# Interface mutations in a minibinder against HesB

The target was HesB, an Fe-S cluster assembly protein from Actinomycetota. Its binding site comprised a largely hydrophobic surface, formed by helices and strands, and an adjoining strand edge available for backbone pairing.

Target sequence: MLTLTDTAADIVKQIADQVPDADASGLRISTTEQGAETGLTLTAAAVPEPGDQVLDEHGARVFLDETAAAILDDKVLDAQVQPDGAVAFDVAQQS

Starting binder sequence: QEVIVRDAGGNRFRLRAKEDDSGKETYIVEPESEGPEDPLDYLLALLYIFYKLFKKNKGKILTIILFFKQ

Predicted complex (target, then binder):
């Protein structure tokens, strides 16, 4: 199951907090198909979709569709805040 | 209209905005030429770009989509 470092959790919570009046909001990571094109979608979502894997790290919620859950299984999402305010994310293997 | 954005590693992506029927903005991202080959690298690029746009738009970006390059 995916875990978040403290910094990554803070960033996820900032993004999810833009959803008004939602106590269970989170960042949804999902796969997208549009015609012959495939890709990834990030959504600040008020609720998970049926079948999502739900991760909650101290109020920082991530919702993963089946494919995203498989890609991120046993990973740690980390984040580094850069001097200009941008955030670089990184993925590591859980030990 | 499209603009060029970069991920943390300097890779170039095309970015455009699209409004859905409810007036919400959705951003579409595609590699300009050769993109990452690993889905994890696409996700990291998308997270970097999303947060940067989120900060520039005073925290009012709900959805961003990245399409893989074939």
């Amino acid at each position: 199951m995916l875990t978040l470092t403290d910094t990554a959790a803070d960033i996820v919570k900032q993004i999810a907090d833009q959803v008004p009046d939602a106590d269970a909001s989170g960042l949804r990571i999902s796969t997208t198909e549009q015609g012959a094109e495939t890709g990834l979608t990030l959504t600040a979502a008020a609720v998970p979709e049926p079948g999502d894997q739900v991760l909650d790290e101290h109020g920082a919620r991530v919702f993963l569709d089946e494919t995203a859950a498989a890609i991120l299984d046993d990973k740690v999402l980390d984040a580094q805040v850069q001097p200009d305010g941008a955030v670089a994310f990184d993925v590591a293997q859980q030990s | 209209q499209e603009v060029i954005v970069r991920d943390a590693g300097g890779n170039r992506f095309r970015l455009r905005a699209k409004e859905d029927d409810s007036g919400k903005e959705t951003y579409i991202v595609e590699p300009e030429s050769e993109g990452p080959e690993d889905p994890l690298d696409y996700l990291l690029a998308l997270l970097y770009i999303f947060y940067k746009l989120f900060k520039k738009n005073k925290g009012k970006i709900l959805t961003i989509i990245l399409f893989f390059k074939q």

The 70-residue binder laid its helix across the hydrophobic surface and paired its fourth strand with target residues T38 to A44. All structures and binding effects here were computational estimates, not measurements. Each candidate was made from the best design so far, called the working design, and compared with it. Mutations always refer to the binder.

## I64W

Given I64W, the binder was predicted to bind less well. This fourth-strand position kept its backbone hydrogen bond to target L42 but lost its side-chain contact there, and contacts shifted elsewhere. The bulky indole may have fitted poorly beside the paired strands.

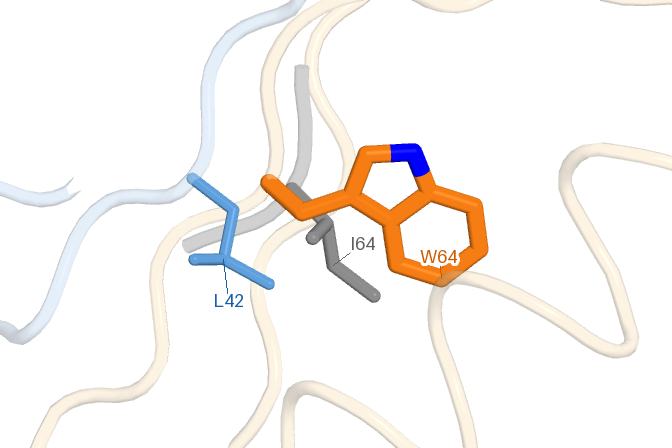
I64W beside target L42, with the old side chain gray, the new one orange and the target blue. Each close-up shows one of several predicted models, with close polar atoms joined by dashes; the text goes by what most predictions agree on, which may be fewer bonds.

## L62V

L62V left predicted binding about the same and was not kept. The shorter side chain no longer rested against target Q18, but the backbone bond to target A44 survived, suggesting that leucine's extra reach was dispensable.

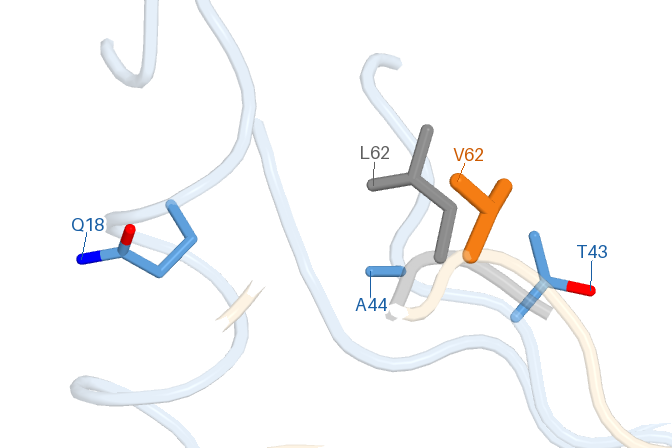
L62V with target Q18, T43 and A44.

## I64R

I64R was expected to weaken binding greatly. Isoleucine had lain against target L42, whereas the arginine variant could not be placed reliably on the target. A long, charged side chain probably suited this nonpolar contact poorly.

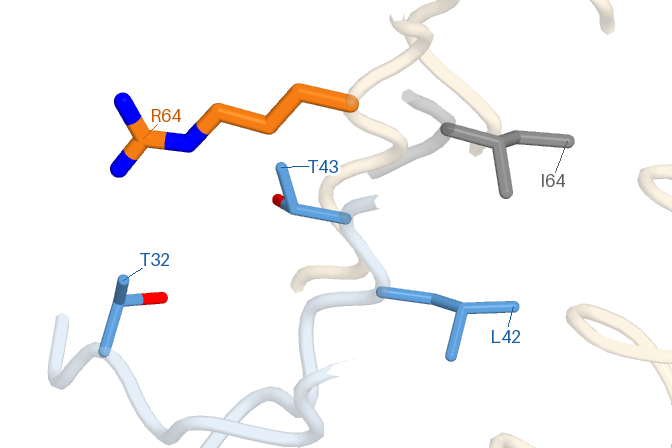
I64R with target T32, L42 and T43.

## L44E

With L44E, the binder roughly matched the working design in predicted binding, and the mutation was not kept. On the helix, glutamate lost leucine's contact with target F89 and sat near the like-charged target D90. A new hydrogen bond to the backbone of target V91 may have offset these costs.

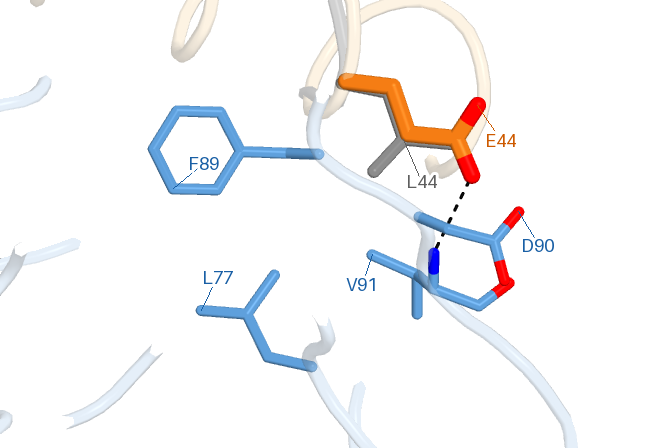
L44E with target L77, F89, D90 and V91.

## I64V

The I64V form was predicted to grip the target more tightly and became the working design. Valine kept the backbone bond to target L42 but gave up the side-chain contact. Meanwhile, binder L46 reached target T41, and binder I61 settled against target Q18 and V19. A smaller, strand-favoring residue may have let its neighbors seat better.

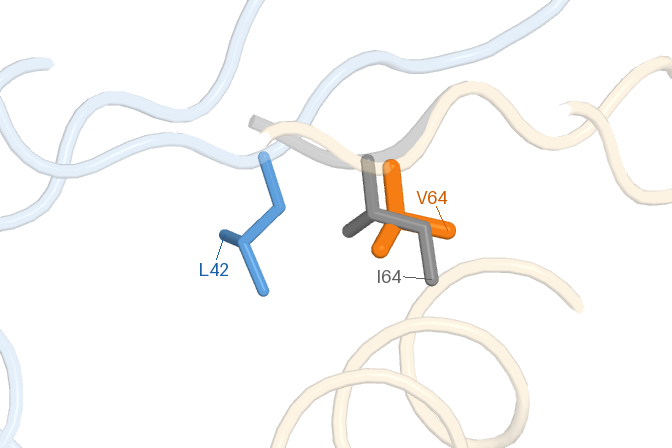
I64V with target L42.

## L40Y, L44M, L47Y and F50R

Given L40Y, L44M, L47Y and F50R, the binder was predicted to bind far worse. The original helix residues had covered hydrophobic target side chains, including I15, L42, F89 and V91, and no dependable complex emerged without them. Burying charge or extra bulk was a plausible cause, though no mutation was isolated.

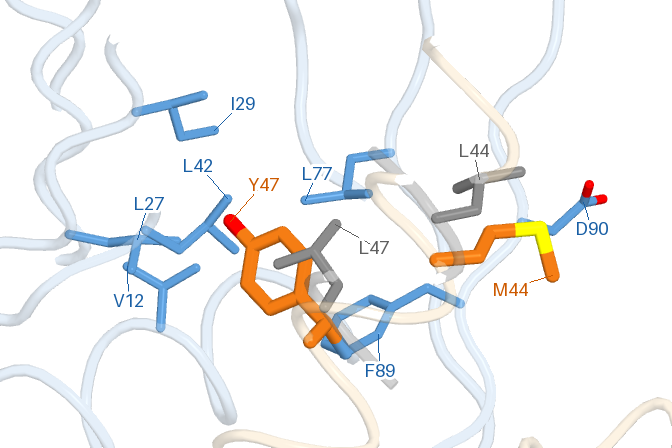
L47Y and L44M with target residues including L42, L77, F89 and D90.

## L43Y, L47H, T63I and F67A

L43Y, L47H, T63I and F67A left a far weaker predicted binder of uncertain placement. Polar groups replaced leucines that had faced target I29, L72, L77 and F89. The strand also lost the hydroxyl available to target T43 and the ring lying against target Q34 and E37. Any of these changes could have contributed.

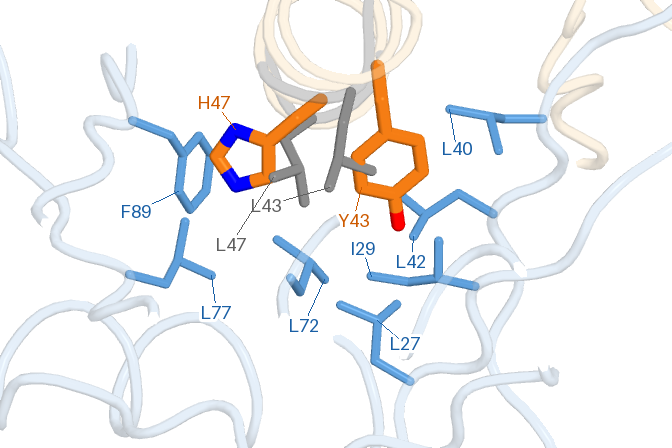
L43Y and L47H laid onto the earlier design's pose, near target I29, L42, L72 and F89.

## L43F

L43F was expected to leave binding essentially unchanged and was not kept. Phenylalanine exchanged contact with target L40 for target L77 and V91, while binder Y48 lost target A86 and V87. The hydrophobic patch seemed to accept the ring without net benefit.

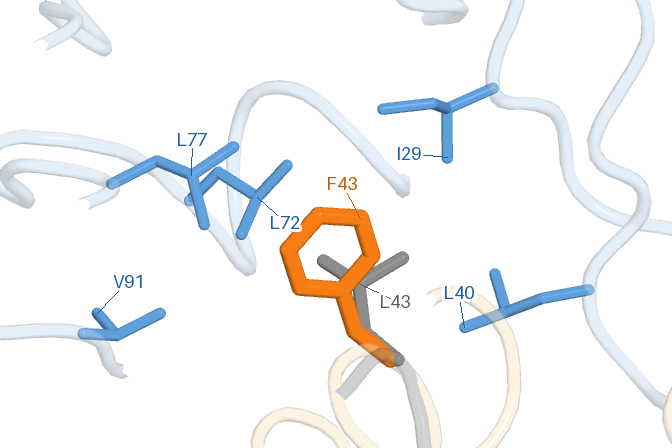
L43F with target I29, L40, L72, L77 and V91.

## E30L, L44Y, L47V and L62D

With E30L, L44Y, L47V and L62D, predicted binding fell far below that of the working design. E30L removed a like charge near target E37, but binder Y44 lost target D90 and V91, and binder V47 fell short of target L77. Binder D62 only grazed the target, losing the backbone hydrogen bonds to target Q18 and T43. Together, the losses apparently outweighed any electrostatic relief.

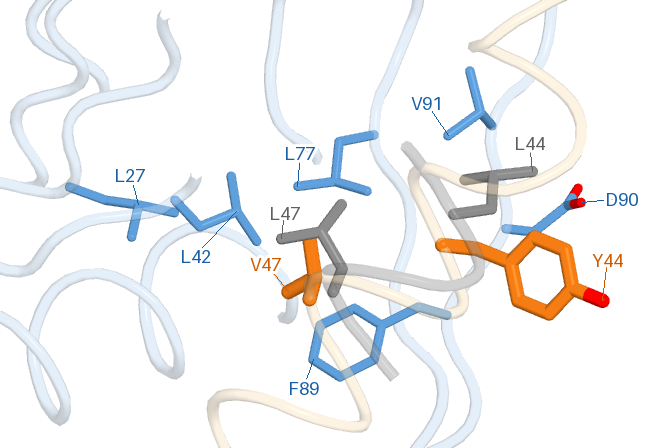
L47V and L44Y with target residues including L42, L77, F89 and V91.

## F50V, Y51K, I65S and F68L

The form carrying F50V, Y51K, I65S and F68L was predicted to hold the target far less tightly, and its bound position was unresolved. The replaced rings had covered target I11, I15, L40 and L42, while binder I65 had met target T32 and T41. Losing so much nonpolar surface probably undermined both helix and strand.

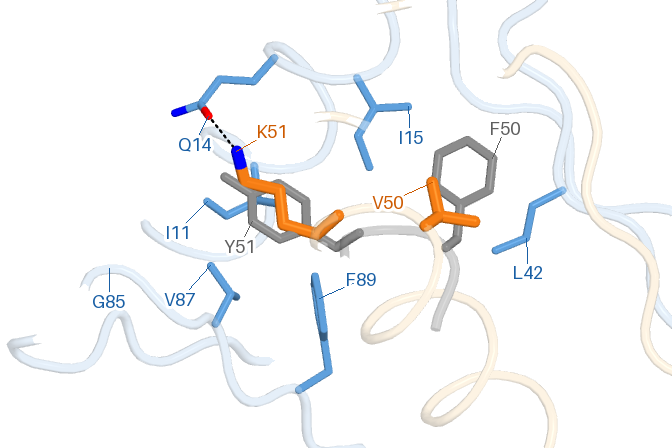
Y51K and F50V with target residues including I11, Q14, I15 and L42.

## L46F

Given L46F, the binder was predicted to bind far worse. The ring touched target L40, T41 and L42, just as leucine had. Elsewhere, binder P39 lost target I71, binder I61 lost target Q18, and binder F50 gained target L27. Crowding was possible, but these modest shifts did not explain so large a decline.

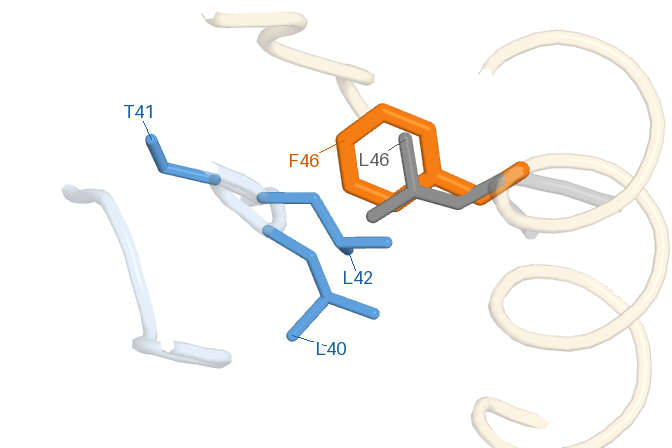
L46F with target L40, T41 and L42.

## K18L, L43V, F50Y and F68N

K18L, L43V, F50Y and F68N left a weaker predicted binder. Binder V43 no longer reached target I29 or L40, and binder N68 kept only its backbone bond to target T38. These losses may have outweighed a new hydrogen bond from binder Y50 to target Q18. Binder position 18 was peripheral in both forms.

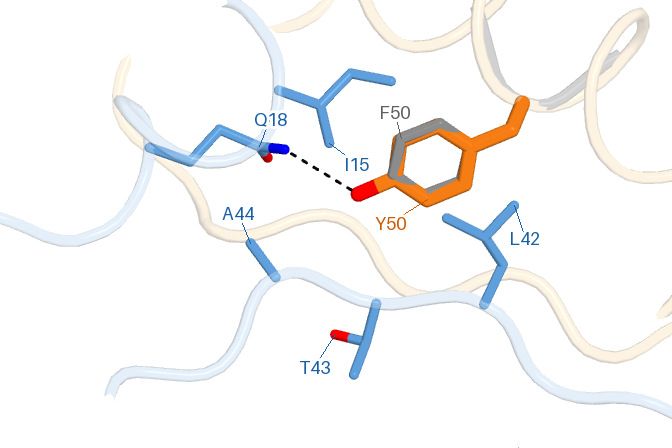
F50Y with target I15, Q18, L42, T43 and A44.

## K18R, L40V, L43F and I65T

K18R, L40V, L43F and I65T were expected to leave binding about the same and were not kept. Binder V40 lost target I71, binder F43 traded target L40 for target L77 and V91, and binder T65 formed a hydrogen bond to target T41. Binder R18 made no lasting contact. Gains and losses seemed to balance.

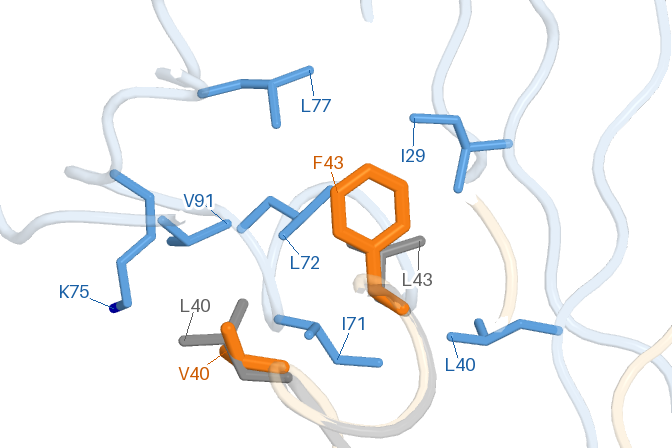
L43F and L40V with target residues including I29, I71, L77 and V91.

## E30V, F50T, K60T and F68M

With E30V, F50T, K60T and F68M, the binder was predicted to underperform the working design. Binder T50 lost target I15, binder M68 lost target G39 and L40, and binder position 60 remained marginal. Removing the rings probably cost more than was gained by removing the charge near target E37.

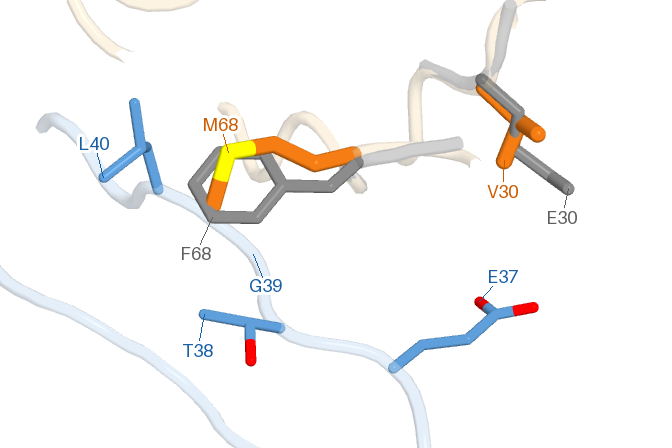
F68M and E30V with target E37, T38, G39 and L40.

## E30R, L62V, I65T and F68Y

The form carrying E30R, L62V, I65T and F68Y was predicted to grip more tightly and became the working design. On the binder's third strand, R30 turned a like-charge pairing with target E37 into a salt bridge. Binder T65 added a hydrogen bond to target T41, while binder V62 and Y68 preserved their predecessors' contacts. The new polar interactions were a plausible explanation, but neither was tested alone.

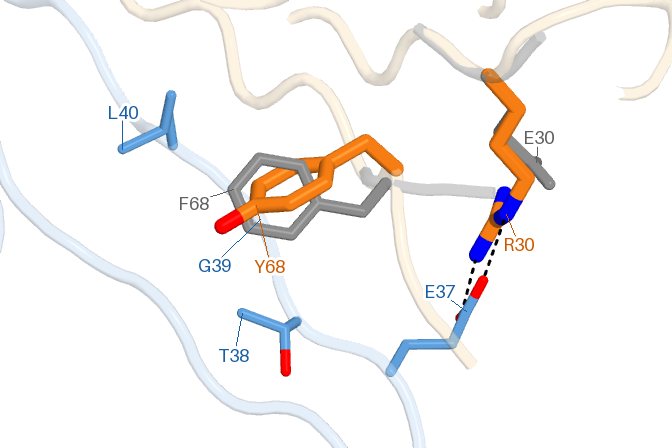
F68Y and E30R with target E37, T38, G39 and L40.

## V64H, F67Q, Y68N and K69E

Given V64H, F67Q, Y68N and K69E, the binder was predicted to bind far worse, with no trustworthy bound arrangement. The original residues had formed backbone bonds with target L42 and T38 and covered target E37 to L40. Lost rings, added bulk at binder position 64 and a negative charge near target E37 could each have disturbed the pairing.

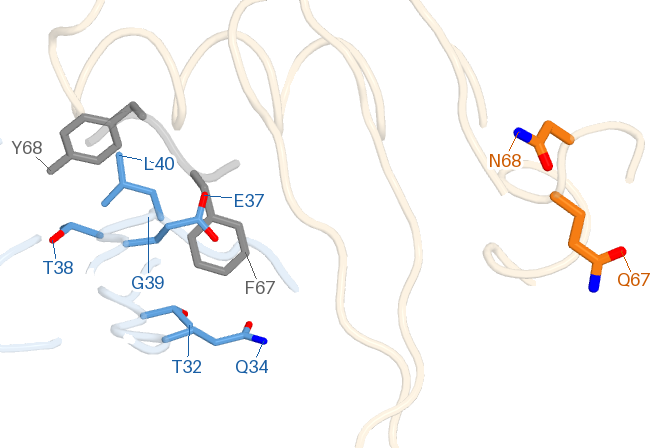
F67Q and Y68N laid onto the earlier design's pose, near target Q34, E37, T38 and L40.

## L40V

L40V left an about equally good binder in the prediction and was not kept. Valine retained target V91 but no longer reached target I71, suggesting that this contact near the start of the helix contributed little.

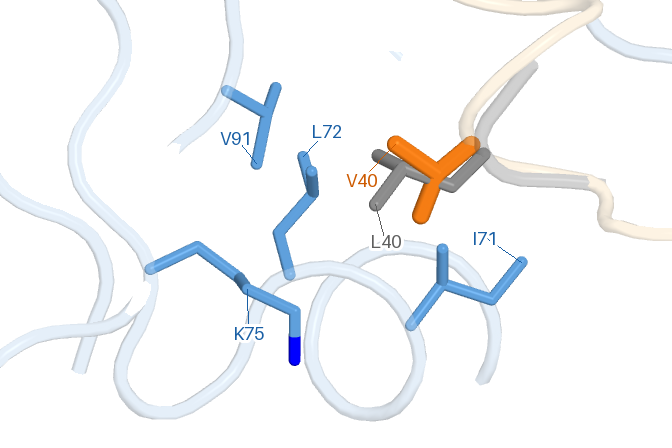
L40V with target I71, L72, K75 and V91.

## L43F in the updated working design

L43F was again expected to make little difference to binding and was not kept. The ring retained target I29 and L72 and lost target L40, this time without reaching target L77 or V91. Either hydrophobic side chain appeared adequate.

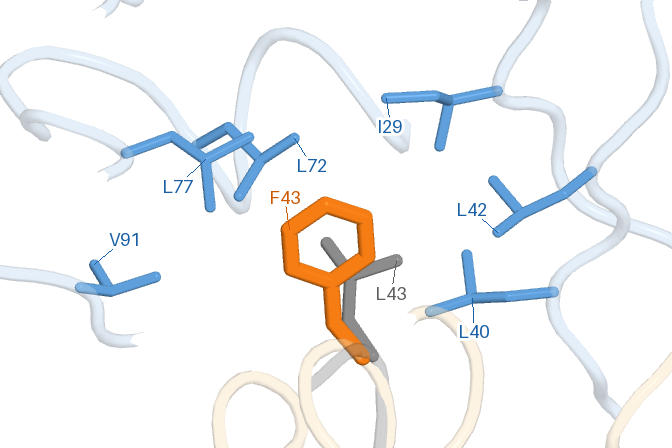
L43F with target residues including I29, L40 and L72.

## L40M, Y48T, Y51A and F67I

With L40M, Y48T, Y51A and F67I, predicted binding fell below that of the working design. Binder M40 gained target K75, but binder T48 disengaged and binder I67 retained only target E37. Binder A51 lost target I11 and I15, along with the hydrogen bond to target Q14. Reduced aromatic coverage was the likely shared cause.

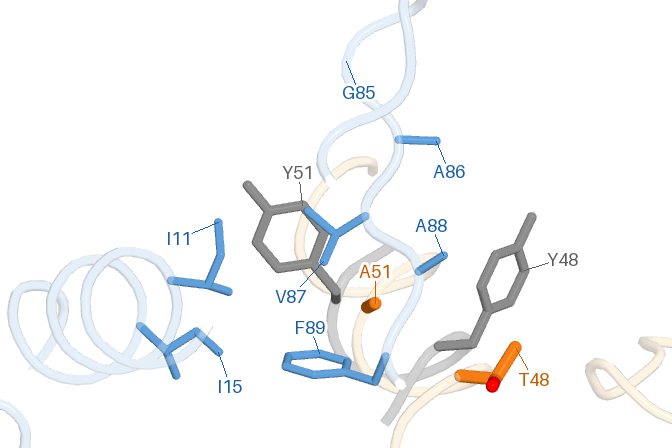
Y51A and Y48T with target residues including I11, I15, A86 and V87.

## The final design

The best design carried E30R, L62V, I64V, I65T and F68Y. It was predicted to bind far better than the starting design, and its interface was modelled with confidence.

Final binder sequence: QEVIVRDAGGNRFRLRAKEDDSGKETYIVRPESEGPEDPLDYLLALLYIFYKLFKKNKGKIVTVTLFYKQ

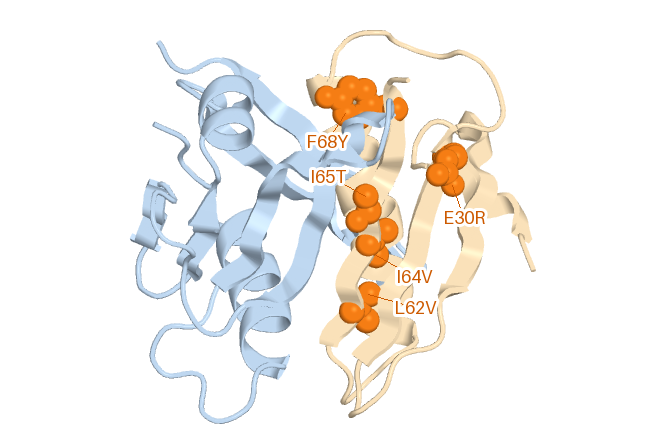
The final complex, with the target pale blue, the binder pale orange and side chains that differ from the start as orange spheres.

## What the target wants from a binder

The predictions favored a hydrophobic helix beside a strand paired with the target's backbone. On the binder's helix, they favored leucine at 46 and 47, facing target L42 and its neighbors, and aromatic residues at 50 and 51 against target I15. The evidence for binder positions 47, 50 and 51 came only from combined mutations. The binder tolerated valine at 40, phenylalanine at 43 and glutamate at 44.

Along the binder's strand, the clearest predicted preference was for compact valine at 64. Combined mutations also supported rings at binder positions 67 and 68, a hydroxyl at 65 for target T41, and a positive charge at 30 opposite target E37. The predictions argued against bulky or charged residues at binder position 64, phenylalanine at 46, and combinations that stripped away aromatic contacts or placed polar groups in the center of the helix's binding face.